# Fitting a nanobody to the helices of a TlpA family reductase

Our target was a TlpA family protein disulfide reductase from Saprospiraceae: MSAKSYPWYLIGGIFAFLVIRYFYFQNPLVFGATAPLFCKERTDGRIICLDSAVDHYVLLDFWGSWCGPCRSANQIYALMYDRYQNASFKEAKGIRFISVALEKNRNNALLAIRQDGLHWPDQIIQEEMLDSELAKLYNIKRLPASFLIGPGGRIILSDPDIKELDDYLAHNLLKN

And here is the nanobody we started from: EVQLVESGGGLVQAGGSLRLSCVASGITISNSAMAWYRQPPGNERDWVATIWYDLSKYADSVKGRFTVSRDNAKNTLYLQMNSLEPEDTATYYCWDIFNKIWGQGTLVTVSS

Predicted structure:
Amino acid sequence: MSAKSYPWYLIGGIFAFLVIRYFYFQNPLVFGATAPLFCKERTDGRIICLDSAVDHYVLLDFWGSWCGPCRSANQIYALMYDRYQNASFKEAKGIRFISVALEKNRNNALLAIRQDGLHWPDQIIQEEMLDSELAKLYNIKRLPASFLIGPGGRIILSDPDIKELDDYLAHNLLKN
Amino acid sequence: EVQLVESGGGLVQAGGSLRLSCVASGITISNSAMAWYRQPPGNERDWVATIWYDLSKYADSVKGRFTVSRDNAKNTLYLQMNSLEPEDTATYYCWDIFNKIWGQGTLVTVSS
Repeated sequence: MSAKSYPWYLIGGIFAFLVIRYFYFQNPLVFGATAPLFCKERTDGRIICLDSAVDHYVLLDFWGSWCGPCRSANQIYALMYDRYQNASFKEAKGIRFISVALEKNRNNALLAIRQDGLHWPDQIIQEEMLDSELAKLYNIKRLPASFLIGPGGRIILSDPDIKELDDYLAHNLLKN
Repeated sequence: EVQLVESGGGLVQAGGSLRLSCVASGITISNSAMAWYRQPPGNERDWVATIWYDLSKYADSVKGRFTVSRDNAKNTLYLQMNSLEPEDTATYYCWDIFNKIWGQGTLVTVSS
């Protein structure tokens, strides 16, 4: 093997690895994709469904009590709920907040929900971490992760930062 | 350059009050969510309060004693600290949540 062919084998191998890694971590649930439907039990025992009869935006947030960046984001999500919970939008009658905690121990999520002031009713806990059914359904590879789902069940924003999310909601408020 | 600069820290007796300021330059805080954190000596940074628009939220340890506010015309974030306790001794930092910028910190020492 010549010295020239040796660098090409390494370069090709590194490139292939980076390409495979890039596509493995891509989430196909991007703008315009149909949000996967589900029904799951809330922490209060009632069933919540994401199904086809939605005339609201849905903010679907995946988090964990053990996830420092998630806990920081929760502080602003609690305020966003206060701001938007009774809002009407140009293309939606309102917004629903649905949170999915990915945990090993259910009680850690319950404590964190209280501590962070996550006072909307649609709280779901899954106890298999990233192997949890909803994490697999939404192709969640890392936390935090969130989706804004529009009326009719299509993804509007995939994993937006908080500013991007607020900009969208604020611009789409039904004025006056 | 974008900066957050805290001021107003100092030494105060228990039961006293201080008002911290965080002046922003190179960015407009009215379009962001802003927070106060504190780092007690030898410990990690702890969340204190968050303000976004006219909504605010507080850590349980400071509720009823601390008030976060801002003056958008002065591009300044405030933390009014009343009924101070020795456990409030820390370096206080402002944090711009949307732009992810920390201030330099201001030391508050509460003596018994």

The site was mostly helical. The target offered a hydrophobic patch of Ile76, Leu79, Met80 and Ile162, with polar and charged neighbours including Gln75, Arg83, Lys163 and Asp166. The nanobody met it mainly through CDR2, helped by Phe98 in CDR3 and Trp47 in the framework. I'll number each chain sequentially, without an antibody scheme.

Every structure and binding effect I describe was computed, and none was measured. A script made each design by mutating the best one so far, which I'll call the incumbent.

## CDR2 and the helix around the target's Leu79

We began with N31R, L55M, S56L and F98V, and predicted binding was far weaker than for the starting nanobody. In CDR3, Phe98 had rested against the target's Ile162 and Lys163, whereas the smaller valine reached only Lys163. The binder's Thr50 also came off the target's Leu79. Methionine kept the partners of position 55, position 56 stayed marginal, and Arg31 found no lasting partner. The lost hydrophobic packing was a plausible cause, although no single mutation could be blamed.

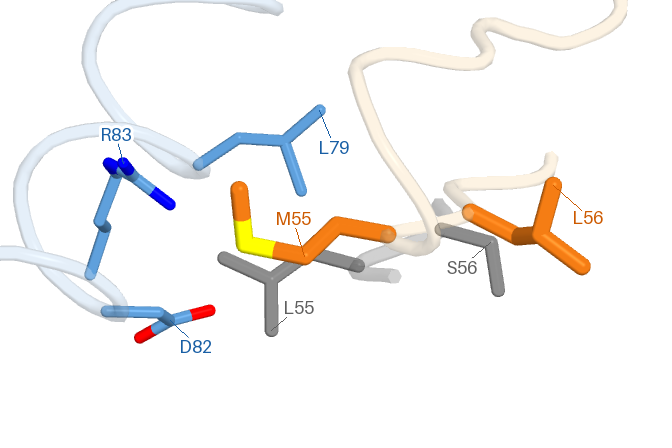
L55M and S56L are shown with the target's Leu79, Asp82 and Arg83, with old side chains in gray, new ones in orange and target residues in blue. Here and below, any dashes link polar atoms that lie close in one sampled model; a bond that most other predictions lack is treated as absent in the text.

Next came N31S, L55I, S56A and K57G. This design was predicted to bind worse. The binder's Lys57 had lain along the target's Ala78 and Leu79, hydrogen bonding to Gln75 and the backbone of Asp116. Glycine, with no side chain, merely grazed Leu79. Contacts changed little at the other mutated positions, so removing lysine with nothing to compensate may have contributed.

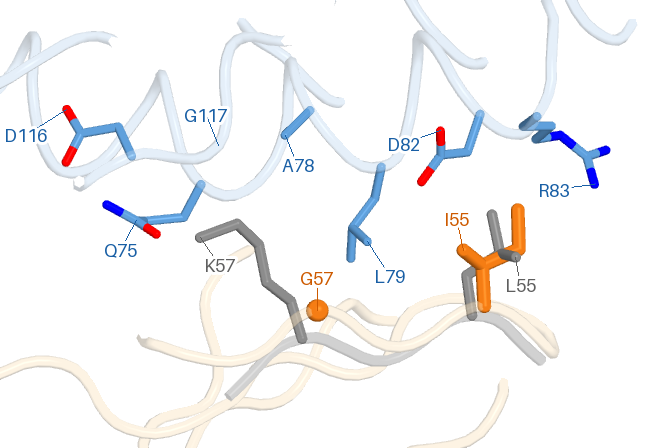
K57G and L55I appear among the target's Gln75, Ala78, Leu79, Arg83 and Asp116.

With W52I and N99Y, computed binding went up, and both mutations were carried forward. The bulky Trp52 of CDR2 had spanned the target's Ile76, Leu79, Met80, Arg83 and Asp166, and isoleucine kept only Ile76 and Leu79. But CDR3 gained: Tyr99 leaned on the target's Lys163, where asparagine had made no lasting contact, and Ile97 reached the target's Ile162. An aromatic ring can lie well along lysine's hydrocarbon stem, and less bulk at 52 may have let CDR3 settle closer. The design could not separate those effects.

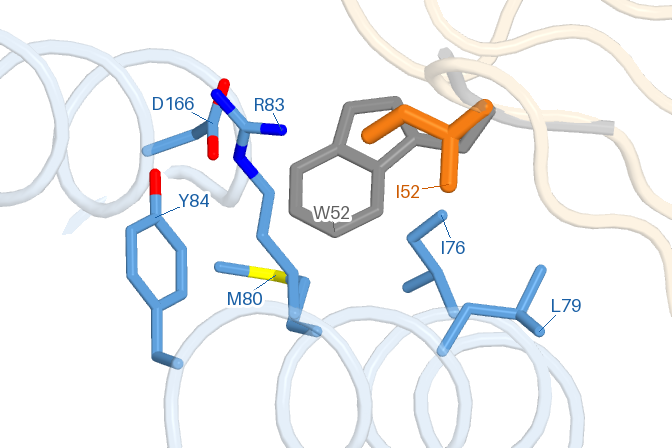
W52I is shown against the target's Ile76, Leu79, Met80, Arg83 and Asp166.

S56T, made on that incumbent, was predicted to bind far more weakly. The binder's Ser56 had only brushed the target's Leu79, yet with threonine the nanobody could not be placed reliably. The contacts did not explain so large an effect from one added methyl group.

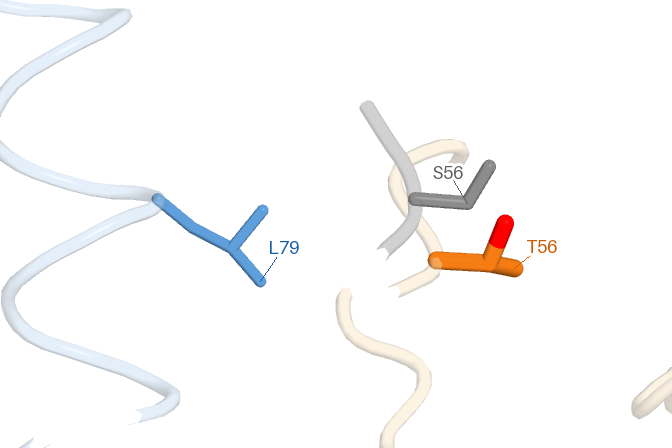
S56T sits beside the target's Leu79.

Then came I52L, which was predicted to bind more tightly and became the incumbent. Leucine kept isoleucine's contacts with the target's Ile76 and Leu79 and added Met80. Meanwhile, the binder's Ala33 met the target's Ile76, and its Leu55 met the target's Asp82. Notice that leucine and isoleucine are isomers, so this was a test of shape. Moving the branch one carbon away from the backbone probably gave a better fit to the hydrophobic face of the helix.

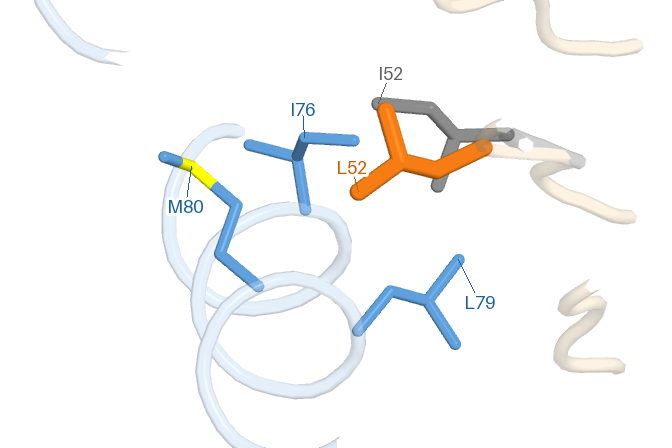
I52L faces the target's Ile76, Leu79 and Met80.

## CDR3 at the target's Ile162, with CDR2 alongside

When L55F was paired with F98G, computed binding went down sharply. The binder's Leu55 had lain against the target's Leu79, Asp82 and Arg83, while Phe98 had covered the target's Ile162, Lys163 and Asp166. No dependable complex emerged, so we had no new contacts to read. Crowding at 55, loss of the ring at 98, or both could have been responsible.

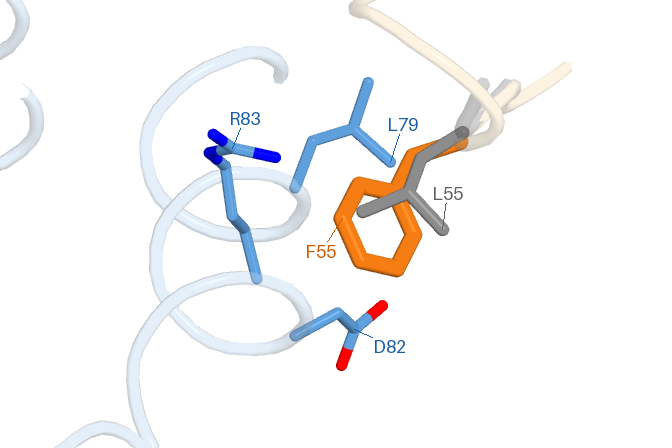
L55F is laid onto the earlier design's pose, beside the target's Leu79, Asp82 and Arg83.

A design carrying L55G, S56A, I97T and Y99N was predicted to bind far worse. Gly55 retained just a glancing contact with the target's Leu79, and Ala56 remained peripheral. In CDR3, Thr97 kept the target's Ile76 but lost Ile162, while Asn99 hardly reached the target's Lys163. The binder's Leu52 also left Ile76 and Met80, and Lys57 lost its hydrogen bond to the target's Gln75. Phe98 did gain the target's Ile76, but that apparently could not offset such widespread thinning of the interface.

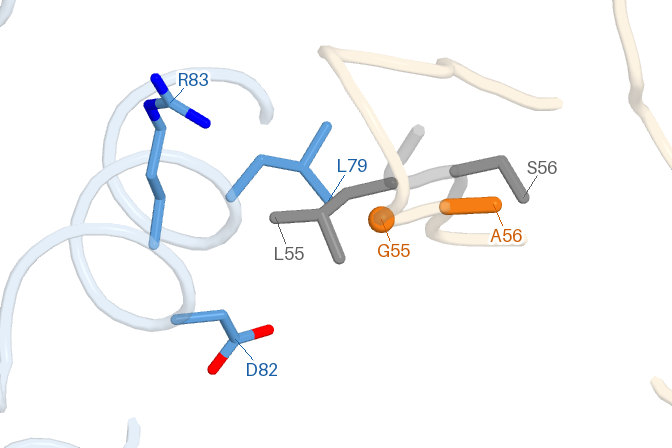
L55G and S56A are drawn with the target's Leu79, Asp82 and Arg83.

What about I97R alone? Predicted binding was much weaker. Arginine still touched the target's Ile76 and Ile162, as isoleucine had, but it brought a charge to hydrophobic partners. Over in CDR2, Leu52 slipped off the target's Ile76, and Lys57 gave up its hydrogen bond to the target's Gln75. I would infer that a long, charged side chain suited this spot poorly and shifted the neighbouring loop's fit.

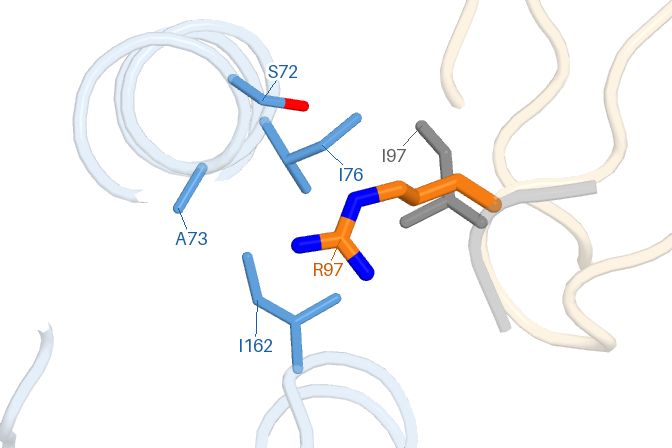
I97R is shown with the target's Ser72, Ala73, Ile76 and Ile162.

## Around the target's Arg83 and Asp166

Y53F and K57A together sent computed binding far down. The binder's Tyr53 had rested on the target's Arg83 and Asp166 and hydrogen bonded to Asp166, while Lys57 had bonded to the target's Gln75 and Asp116 backbone. The mutations removed a hydroxyl and an amine, and the model settled on no trustworthy arrangement. Losing polar anchors at both ends of this stretch of CDR2 was one possible reason.

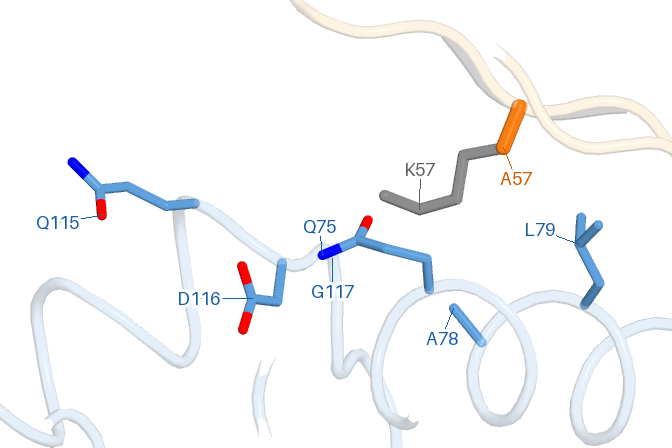
K57A is superimposed on the earlier design's pose, near the target's Gln75, Ala78, Leu79 and Asp116.

The single mutation Y53H was predicted to bind much more weakly. Histidine preserved both the contact with the target's Arg83 and the hydrogen bond to Asp166. What disappeared was the packing against Asp166, along with the contact between the binder's Leu55 and the target's Leu79. So the hydrogen bond alone seemed insufficient, and tyrosine's larger ring and longer reach probably mattered too.

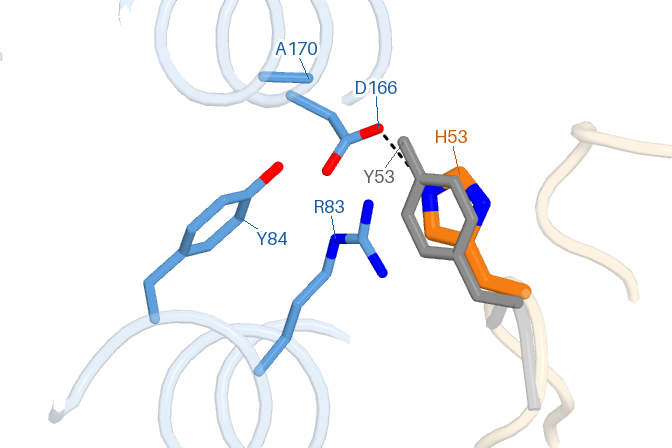
Y53H appears beside the target's Arg83, Tyr84, Asp166 and Ala170.

For A33I with L55M, predicted binding was far weaker. In CDR1, little Ala33 had already been touching the target's Ile76, so isoleucine may have lacked room. At 55, a more flexible chain replaced the leucine that had fitted against the target's Leu79, Asp82 and Arg83. The resulting complex was too uncertain to confirm either as the cause.

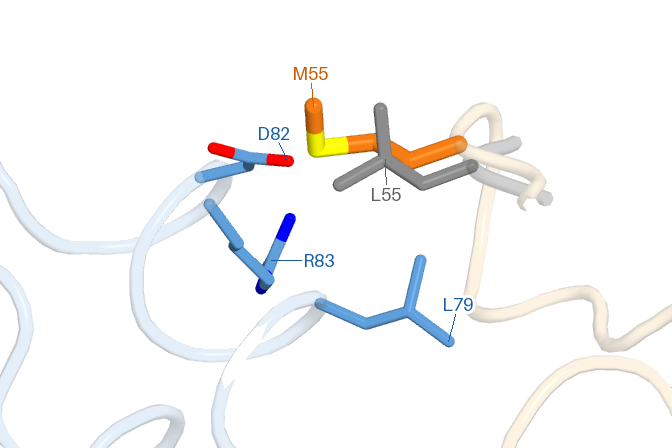
L55M is drawn with the target's Leu79, Asp82 and Arg83.

The next design combined A33L, Y53E, I97F and F98H, and it was predicted to bind much worse. It had no reliable placement, leaving only the old contacts to reason from. Binder positions 33 and 97 both grew where they had already met the target's Ile76. Glu53 would have brought a negative charge near the target's Asp166, and His98 a more polar ring to the target's Ile162. Any of these could have hurt.

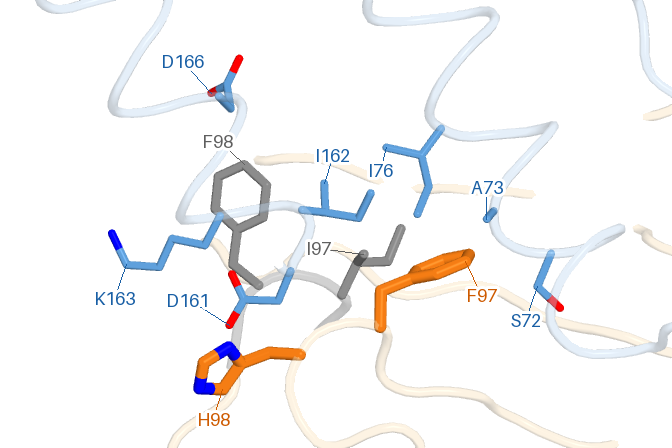
I97F and F98H are shown near the target's Ile76, Ile162, Lys163 and Asp166.

With L55W by itself, computed binding dropped steeply. Leucine's seat against the target's Leu79, Asp82 and Arg83 gave way to a complex that could not be modelled with confidence. Here we could assign the effect to one position, and the likely reading was that a broad, rigid indole did not fit there.

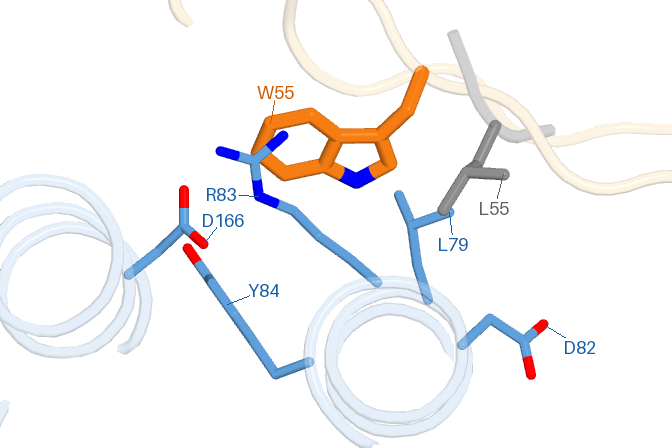
L55W appears with the target's Leu79, Asp82, Arg83, Tyr84 and Asp166.

## The target's helical face from Ser72 to Met80

A33L, L52V, L55I and S56F gave a design predicted to bind far more weakly. The binder's Ala33, Leu52 and Leu55 had covered the target helix from Ile76 to Arg83, with Ser56 at the margin. Afterwards, no convincing bound arrangement remained. Every incoming residue was hydrophobic, which suggested that this patch demanded suitable size and branching as well as greasiness.

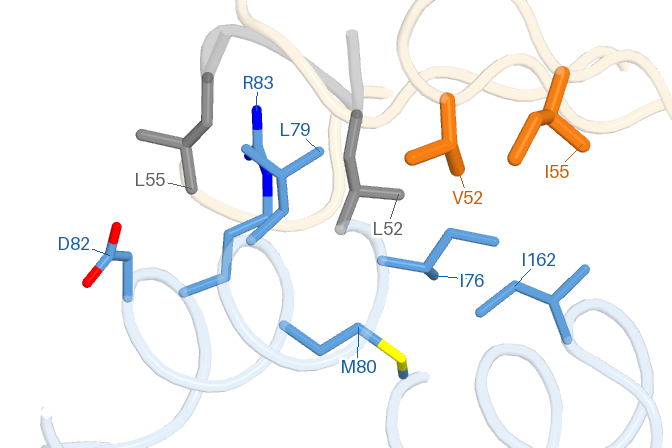
L52V and L55I are drawn against the target's Ile76, Leu79, Met80, Asp82 and Arg83.

Then we had S32N, S56T, K57T and I97G. Predicted binding was stronger, and this design became the incumbent. Thr57 kept lysine's contact with the target's Leu79 but none of its hydrogen bonds. Gly97 lost the target's Ile162 and only skimmed Ile76, which the binder's Leu52 also left. In exchange, the binder's Trp95 settled onto the target's Ser72 and Ile76, and Thr50 reached the target's Gln75. Asn32, like serine before it, had no lasting partner, and Thr56 stayed peripheral.

Perhaps smaller side chains at 57 and 97 let their neighbours approach, although none of the mutations was isolated here. Remember that S56T alone had greatly weakened predicted binding in an earlier incumbent. Its effect either depended on its surroundings or was outweighed.

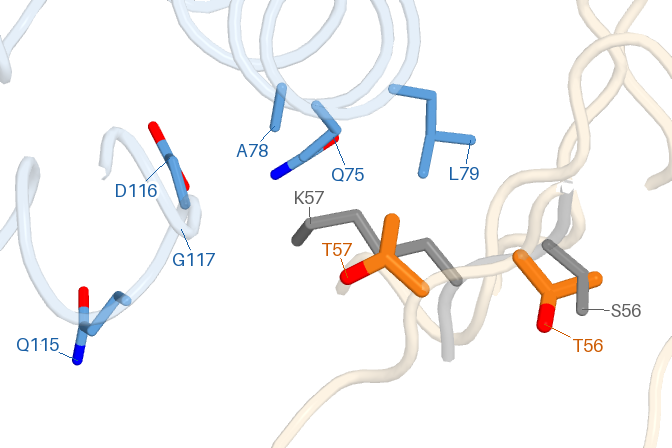
K57T and S56T are shown near the target's Gln75, Ala78, Leu79 and Asp116.

After L52R and F98Y, computed binding went down a long way. The binder's Leu52 had been nestled against the target's Leu79 and Met80, and Phe98 against the target's Ile162, Lys163 and Asp166. The new complex was too uncertain to interpret. Placing a charge on the hydrophobic patch was a plausible cost, but the added hydroxyl at 98 could not be excluded.

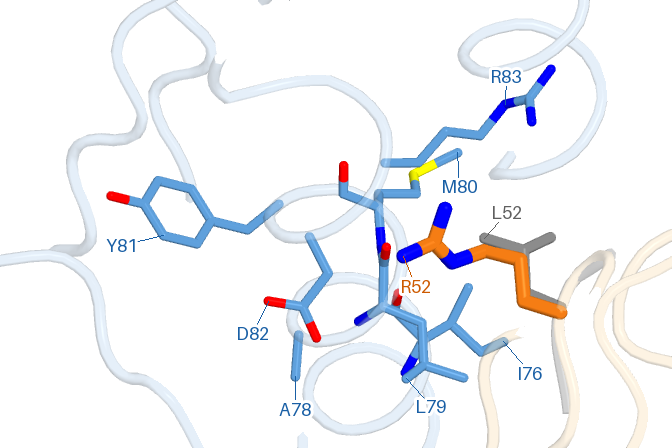
L52R is laid onto the earlier design's pose, among the target's Ile76, Leu79, Met80 and Arg83.

The pair L52W and W95Y was predicted to bind worse. Trp52 kept leucine's contacts with the target's Leu79 and Met80 and extended to Arg83 and Asp166, while the binder's Tyr53 lost both its packing and its hydrogen bond with Asp166. Tyr95 lost the target's Ile76 and scarcely met Ser72, and Thr50 left the target's Gln75. Tryptophan at 52 may have competed with its neighbour, while the smaller ring at 95 covered less of the helix.

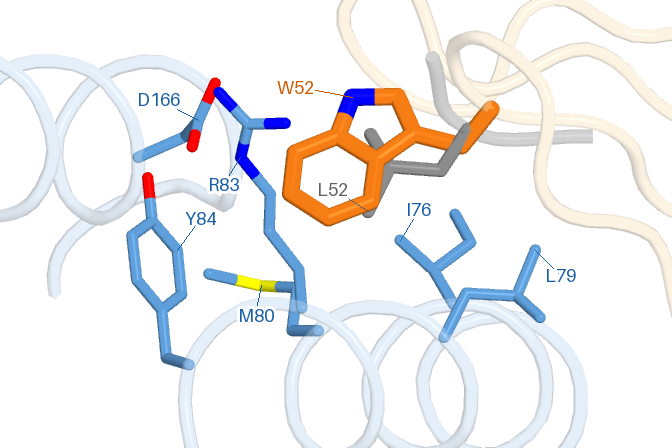
L52W is shown with the target's Leu79, Met80, Arg83 and Asp166.

## The whole interface

The best design overall carried S32N, W52L, S56T, K57T, I97G and N99Y. It was predicted to bind far better than the starting nanobody, and its interface was modelled with confidence.

Its sequence was: EVQLVESGGGLVQAGGSLRLSCVASGITISNNAMAWYRQPPGNERDWVATILYDLTTYADSVKGRFTVSRDNAKNTLYLQMNSLEPEDTATYYCWDGFYKIWGQGTLVTVSS

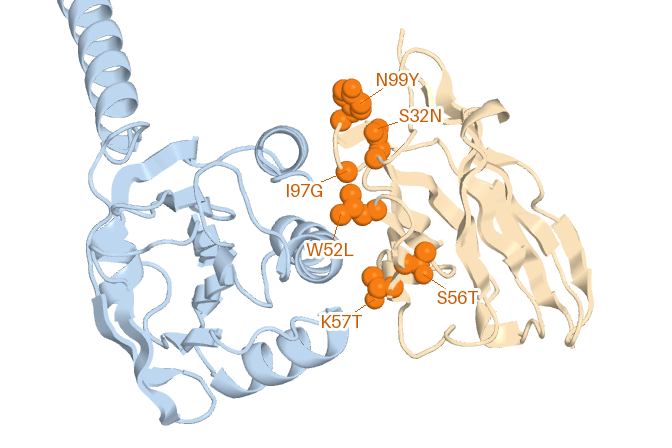
The whole final complex is shown with the target in pale blue, the binder in pale orange and the side chains that differ from the start as orange spheres.

So what did this target want? At the centre, the predictions favored leucines at binder positions 52 and 55, covering the target's Leu79 and Met80 and reaching Asp82 and Arg83. Beside them, they favored tyrosine at 53, packing against the target's Arg83 and Asp166 and hydrogen bonding to Asp166.

Aromatic residues carried the CDR3 side of the best model, with Trp95 on the target's Ser72 and Ile76, Phe98 across its Ile162, Lys163 and Asp166, and Tyr99 along its Lys163. In the framework, Tyr37 hydrogen bonded to the target's Ser72, and Trp47 rested on its Gln75. Small binder residues completed the fit: Ala33, Thr50, Thr57 and Gly97, the last two supported only as part of a combination.

The predictions argued most directly against tryptophan at 55, arginine at 97 and histidine at 53, and they made threonine at 56 a risk that depended on context. Less directly, since other mutations came along, they argued against bulk at 33, charge or a large ring at 52, and replacing Phe98 or Trp95. Overall, they favored hydrophobic side chains shaped to the helix and compact enough to let their neighbours reach it too.